Reshaping a minibinder against a Bdellovibrionales DUF4398 protein

The target was a DUF4398 domain-containing protein from a Bdellovibrionales bacterium, and the sequence used may be just one domain of it.

Target sequence: MKILKWADIKKLSAFFILVLLSACAGPKPAEELVLAKVALEAAKEVGAASAASGYWYRAEENYRKGQEALKSNYNYDAREFFIQAKNYAEKAENSTRLKKFKSGESYP

Its site was mostly helical, combining the nonpolar Ala30, Leu33, Val34, Leu35, Val38 and Leu70 with the charged Glu31, Lys37, Glu41 and Glu45, beside a loop running from Pro27 to Pro29. The binder was a helical miniprotein of 91 residues.

Starting design: MRWWWWWWWWWLRRLRRRRRRRQLRMQVRRMFRNPSNRRDAIRLLRRLIRKRRKRRGRRASREEVEEEVRSMDPDSMMELLYRMLKDLLEV

Co-folded model of the target and the binder:
């Protein structure tokens, strides 16, 4: 009844697995890219590139790596890189604002 | 025989592209539901519009771009952001 179909079922399963693996490349990380870009620009506006250069450099590097991963279709890796870029950019901004607060500089 | 596989791979690529574009549309809509992400999405949209105007050789005033985006309804903003992200992400 199903003996001849056993080999056909295995071939179909392998084909579906291959298709699923292609679809499991993941969606493009549009939300993470937007958040990372905005956070980087906010940090740049407060001057974090000079005031918190360590955090800024790591944010920029992660953003660049995220773009490289997108180019290679490694969408899950790109998402993680953009999340890290956002986190470091926020740390750079916070560090810069803290330094300005300690210096007694008020934002006009 | 070979051209049947070629047509099959072309059809699969078309389906994958449609799926990626639909996923991108859903991500854009999800961004506009969350108020903080909505602010960030609108900020990026303004910047992308300014860059596009500069590439076309036009003066890109911040105020003009802000007024253009402010006059848009949310659906129009989502569609424009989707199109710009589609090109940026090569979906």

Every structure and every effect on binding described here was computed, not measured. Each step made substitutions in the best design so far and was compared with it.

The first step, R20E, replaced an arginine in the binder's first helix that had no stable contact with the target. It was expected to enhance affinity and was kept. Glu20 only grazed the target's Lys28 and Asn73, but exchanging a positive charge for a negative one near that lysine may have improved the electrostatics.

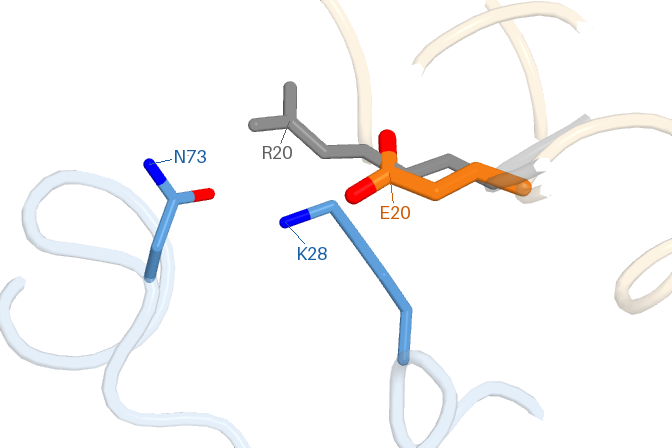
R20E near the target's Lys28 and Asn73, with the old binder laid onto the new pose, the old side chain gray, the new one orange and target residues blue. Throughout, dashed lines are the polar contacts of just the one model drawn; the text follows the consensus of the predictions, so the two can differ.

Next, L88Y+V91I changed two residues at the binder's C-terminal end, neither of which touched the target consistently in the current model. The pair was predicted to be advantageous and was carried forward. Tyr88 lay against the target's Leu33 and hydrogen-bonded to its Gln67, while Ile91 met its Lys28. Elsewhere, the binder's Arg30 gained a salt bridge to the target's Glu31. Tyrosine plausibly suited a spot offering both a nonpolar surface and a polar partner, though its share of the gain was not isolated.

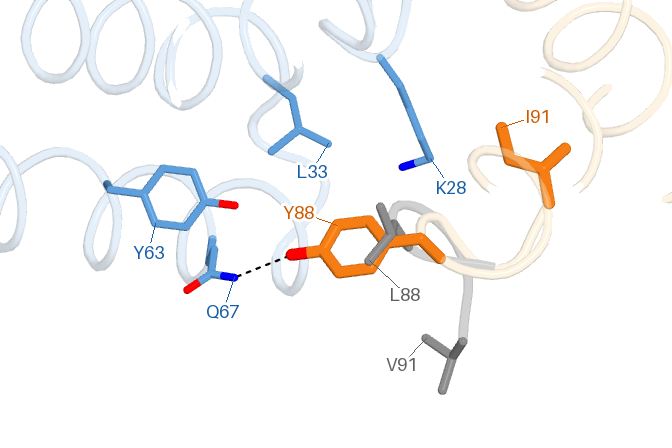
L88Y+V91I with the target's Lys28, Leu33, Tyr63 and Gln67.

D40K+L85Y+Y88A altered that tyrosine together with the binder's Asp40, which rested on the target's Leu35 and Val38, and the binder's Leu85, which covered the target's Val34. The combination was predicted to be severely damaging and was dropped. No reliable bound structure emerged. Losing the ring at position 88 or crowding position 85 could have been responsible, as could the charge reversal.

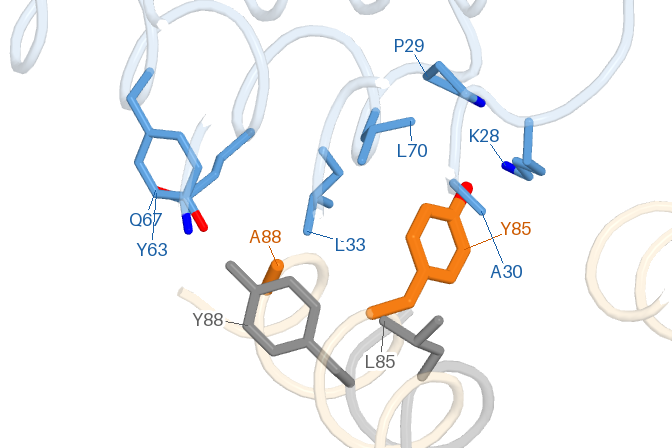
L85Y+Y88A with target residues including Leu33, Tyr63, Gln67 and Leu70.

In Q27Y+L44I, the binder's original Gln27 had hydrogen-bonded to the target backbone at Lys28, Ala30 and Glu31, and its Leu44 had touched the target's Val34. Affinity was expected to fall sharply, and the variant, which could not be placed with confidence, was discarded. A tyrosine probably could not reproduce the backbone bonds of the glutamine amide, although the isoleucine may also have fitted poorly.

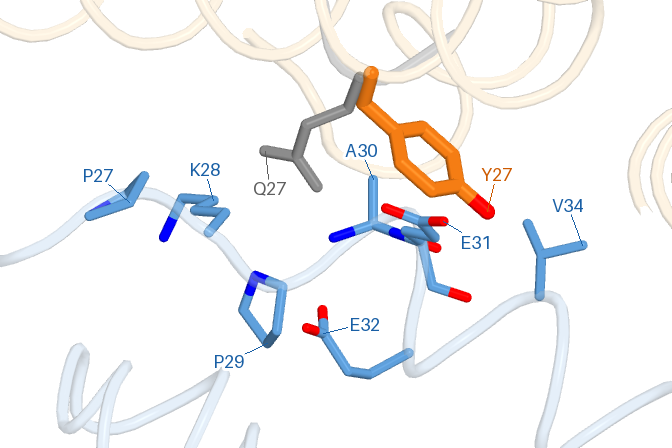
Q27Y, laid onto the earlier design's pose, beside the target's Pro27 to Glu32 and Val34.

E20Q+Q27I replaced the same glutamine and neutralized the binder's Glu20, which skimmed the target's Lys28. This too was predicted to be highly damaging and was rejected. Again the binding mode was uncertain. An isoleucine side chain cannot form hydrogen bonds, so both replacements of Gln27 pointed to a need for its amide, though neither was tested alone.

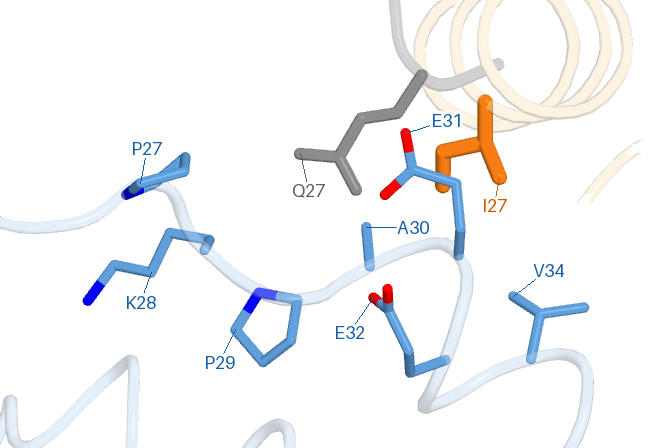
Q27I beside the target's Pro27 to Glu32 and Val34.

M1Y+L89Q paired a change at the binder's free N-terminus with one at Leu89, in its fourth helix, which nestled against the target's Lys28 and Leu70. The step was expected to reduce affinity greatly and was not kept. There was no dependable complex to inspect, but a polar amide in place of a leucine at the interface seemed the likelier cause.

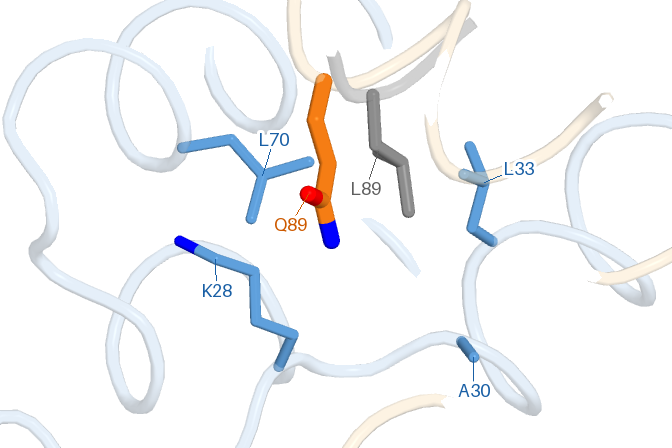
L89Q with the target's Lys28, Ala30, Leu33 and Leu70.

R47L+Y88L+I91V undid the second step, whose residues touched the target's Leu33, Gln67 and Lys28, and replaced the binder's Arg47, which formed salt bridges with the target's Glu41 and Glu45. The set was predicted to be tolerated, with no real gain, so it was not adopted. Leu47 still lay against the target's Glu41, and Leu88 and Val91 retained the contacts with its Leu33 and Lys28. The salt bridges may have been worth little, or a benefit at position 47 may have offset the loss of the bond to the target's Gln67.

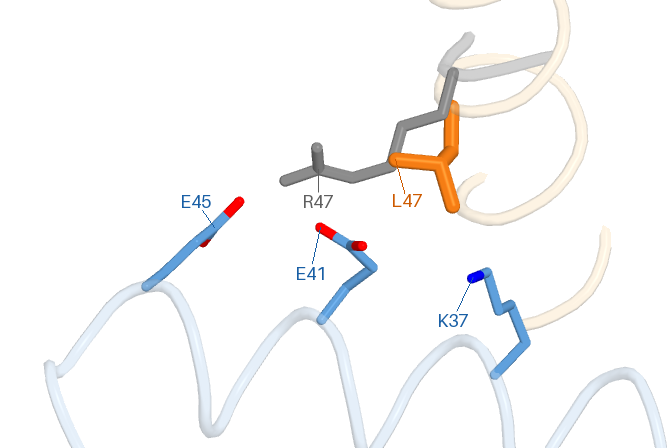
R47L with the target's Lys37, Glu41 and Glu45.

L24F+A41L enlarged the binder's Leu24 and Ala41, which lightly brushed the target's Ala30 and Val34, respectively. A steep loss of affinity was expected, and the pair was abandoned. The variant had no trustworthy placement on the target. Light contact need not mean spare room, and either larger side chain might have crowded the interface or the binder's own helices.

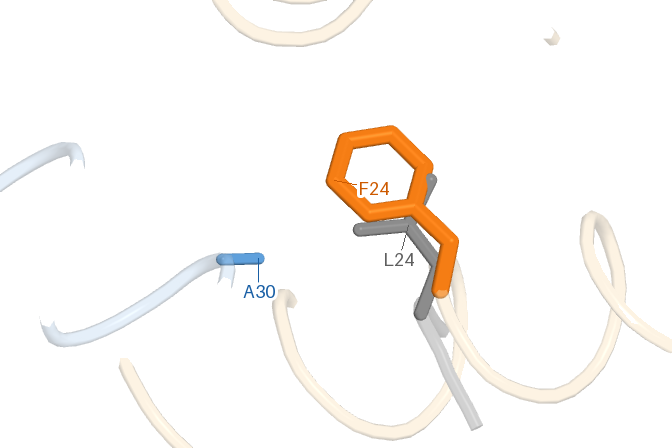
L24F near the target's Ala30.

W9I+L44A+L89I changed the binder's Trp9, which had no lasting target contact, its Leu44 on the target's Val34, and its Leu89 against the target's Lys28 and Leu70. The prediction was strongly damaging, and these substitutions were left behind. Ile9 stayed clear of the target and Ile89 kept the leucine's partners, but Ala44 hardly reached the target's Val34 and Val38. Lost nonpolar contact at position 44 was the most visible explanation, although the other changes could have contributed.

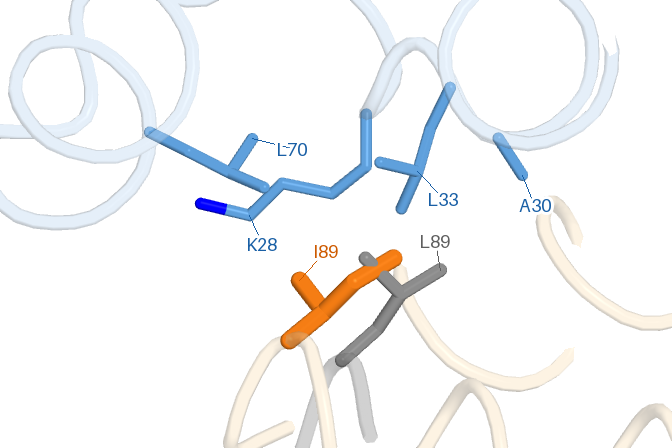
L89I with the target's Lys28, Ala30, Leu33 and Leu70.

N37T+D40A acted on the binder's second helix. Asn37 had hydrogen-bonded to the target's Glu31 and touched its Leu35, and Asp40 had rested on its Leu35 and Val38. This step was expected to enhance affinity and became the best design so far. Thr37 retained the target's Leu35 as a partner without the hydrogen bond, and Ala40 retained its Val38. Removing a carboxylate from a nonpolar patch probably helped, since charges are costly to shield from water, but the two effects were not separated.

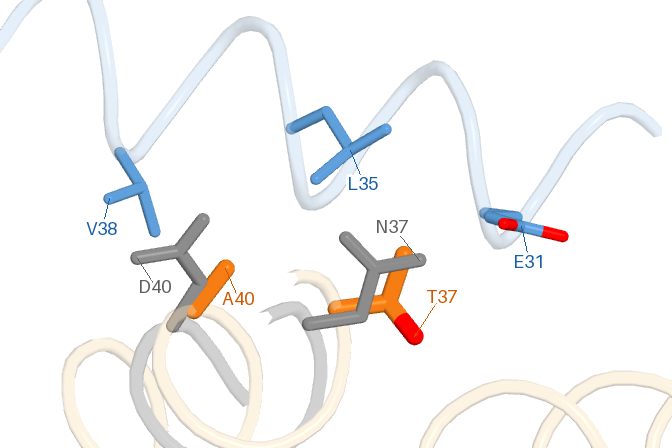
N37T+D40A with the target's Glu31, Leu35 and Val38.

L89H changed only the binder's leucine that lay against the target's Lys28 and Leu70. It was predicted to be very damaging, so leucine stayed. His89 made no persistent contact, and the binder moved, losing the salt bridge from its Arg30 and the backbone bond from its Gln27 to the target's Glu31. A rigid, polar ring apparently could not fill the leucine's place.

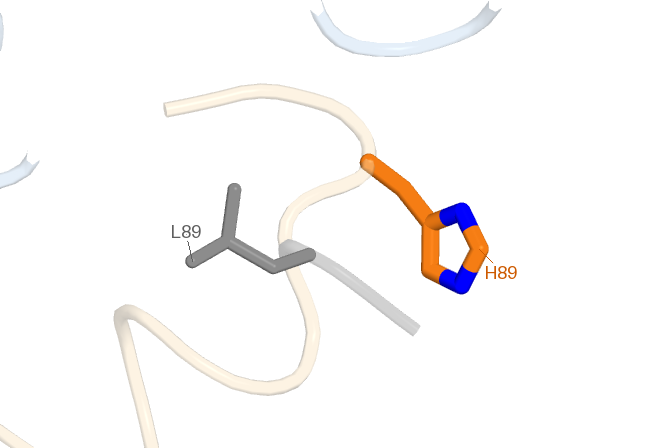
L89H, with the old binder laid onto the new pose.

R47I+L48W+M77K replaced the binder's Arg47, with its salt bridges to the target's Glu41 and Glu45, along with its Leu48 and Met77, neither of which engaged the target. Predicted to be advantageous, all three were retained. Ile47 lay against the target's Glu41, while Trp48 and Lys77 made no regular contact. Elsewhere, the binder's Leu44 reached the target's Lys37 and its Tyr88 gained a hydrogen bond to the target's Tyr63, while contacts from its Thr37, Ala40 and Ile91 faded. A subtle reseating may explain the gain. As with R47L, those salt bridges appeared dispensable.

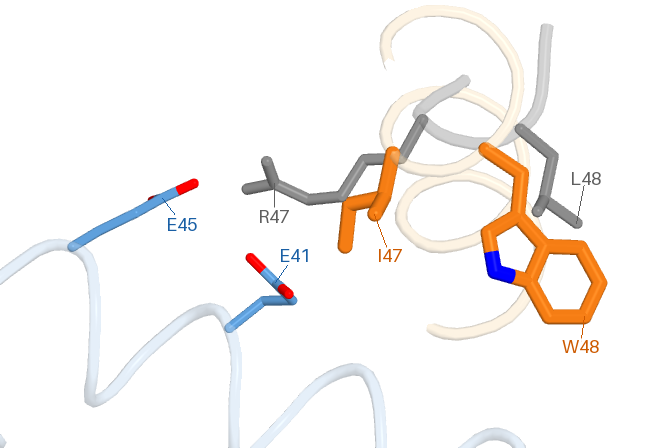
R47I+L48W near the target's Glu41 and Glu45.

P74E+M78K involved two residues of the binder's fourth helix that did not engage the target. Affinity was expected to stay about the same, and the pair was not taken up. Glu74 and Lys78 found no target partners either, which probably explained the lack of effect.

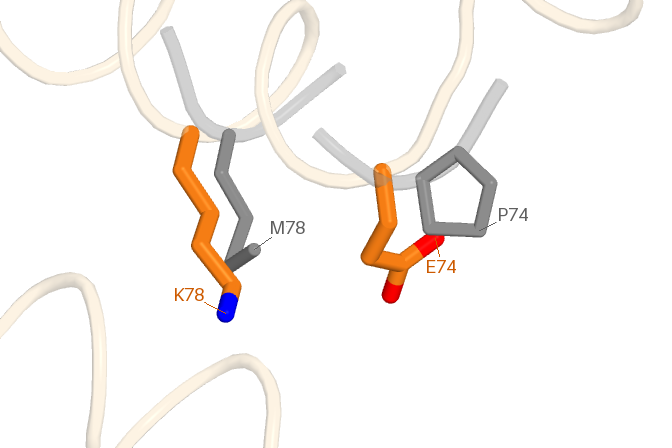
P74E+M78K, with no target residue close enough to be drawn.

R46E+S61T+K86V changed binder residues in the second helix, a loop and the fourth helix, all without consistent target contacts. The substitutions were predicted to be tolerated but offered no advantage and were set aside. None of the new side chains engaged the target. The binder's Leu89 gained contacts with the target's Pro29, Ala30 and Leu33, while its Tyr88 lost its hydrogen bonds and its Gln23 left the target's Pro27, shifts that may have cancelled out.

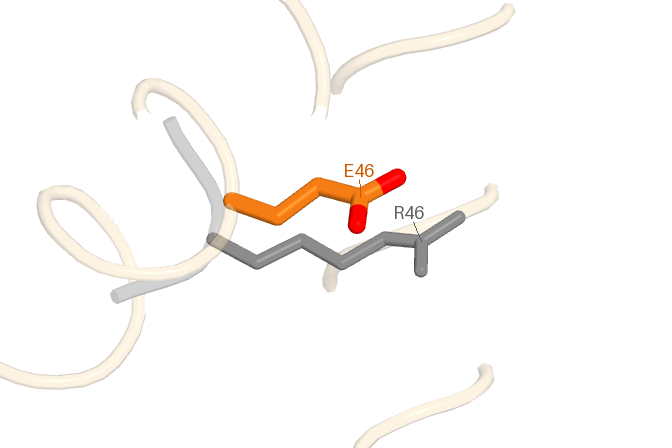
R46E, with no target residue near enough to appear.

R19I+K54R replaced two basic binder residues that had no regular target partners. No appreciable change in affinity was expected, and the best design so far stood. Ile19 and Arg54 also remained out of contact, so their chemistry presumably mattered little to the interface.

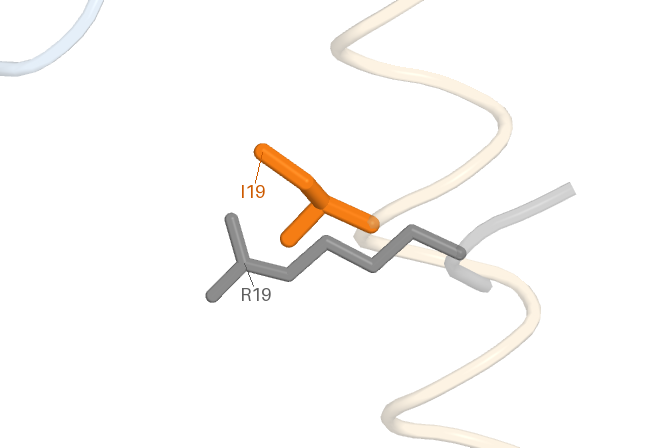
R19I, with no target residue within drawing range.

L89N returned to the binder's leucine beside the target's Lys28 and Leu70. It was expected to reduce affinity and was rejected. Asn89 merely grazed the target's Lys71, and the binder settled differently, with its Tyr88 losing the target's Leu33 and Tyr63. The short, polar side chain probably could not anchor this end of the helix.

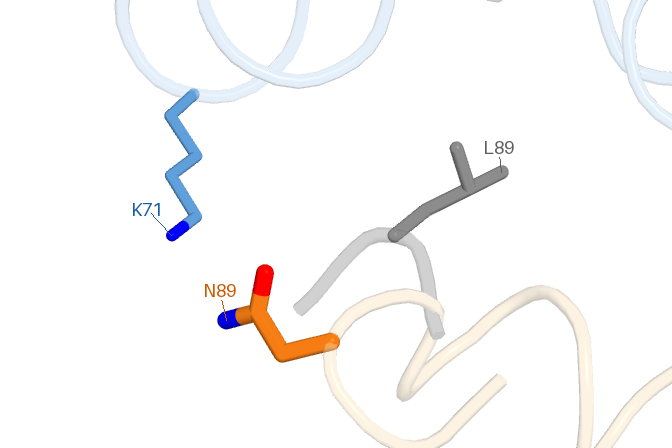
L89N near the target's Lys71, with the old binder laid onto the new pose.

The best design overall carried R20E+N37T+D40A+R47I+L48W+M77K+L88Y+V91I. It was predicted to bind far better than the starting design, with a confidently modelled interface.

Final design: MRWWWWWWWWWLRRLRRRRERRQLRMQVRRMFRNPSTRRAAIRLLRIWIRKRRKRRGRRASREEVEEEVRSMDPDSKMELLYRMLKDYLEI

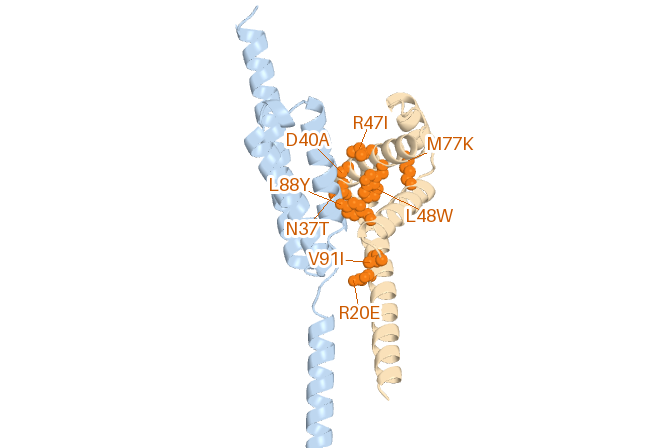
The whole final complex, with the target pale blue, the binder pale orange and the side chains that differ from the start shown as orange spheres.

For this target, the predictions favored a nonpolar center with well-placed hydrogen bonds around it. The binder's Met31, Leu44 and Leu85 covered the target's Val34, and its Leu89 sat against the target's Lys28 and Leu70. Leucine at position 89 had the clearest support, since histidine and asparagine were each predicted to be damaging on their own. The favored hydrogen-bonding residues were glutamine at binder position 27, for the target backbone at Lys28 and Ala30, and tyrosine at 88, for the target's Tyr63 and Gln67.

At the margins, the predictions favored an acidic residue at binder position 20 and small, uncharged ones at 37 and 40. An aliphatic side chain sufficed at 47, with the binder's Arg43 pairing with the target's Glu45 in the final model. Polar residues at position 89 were the clearest thing to avoid. On the weaker evidence of combined substitutions, the predictions also argued against replacing the binder's Gln27, shortening its Leu44, or adding bulk at its positions 24, 41 and 85.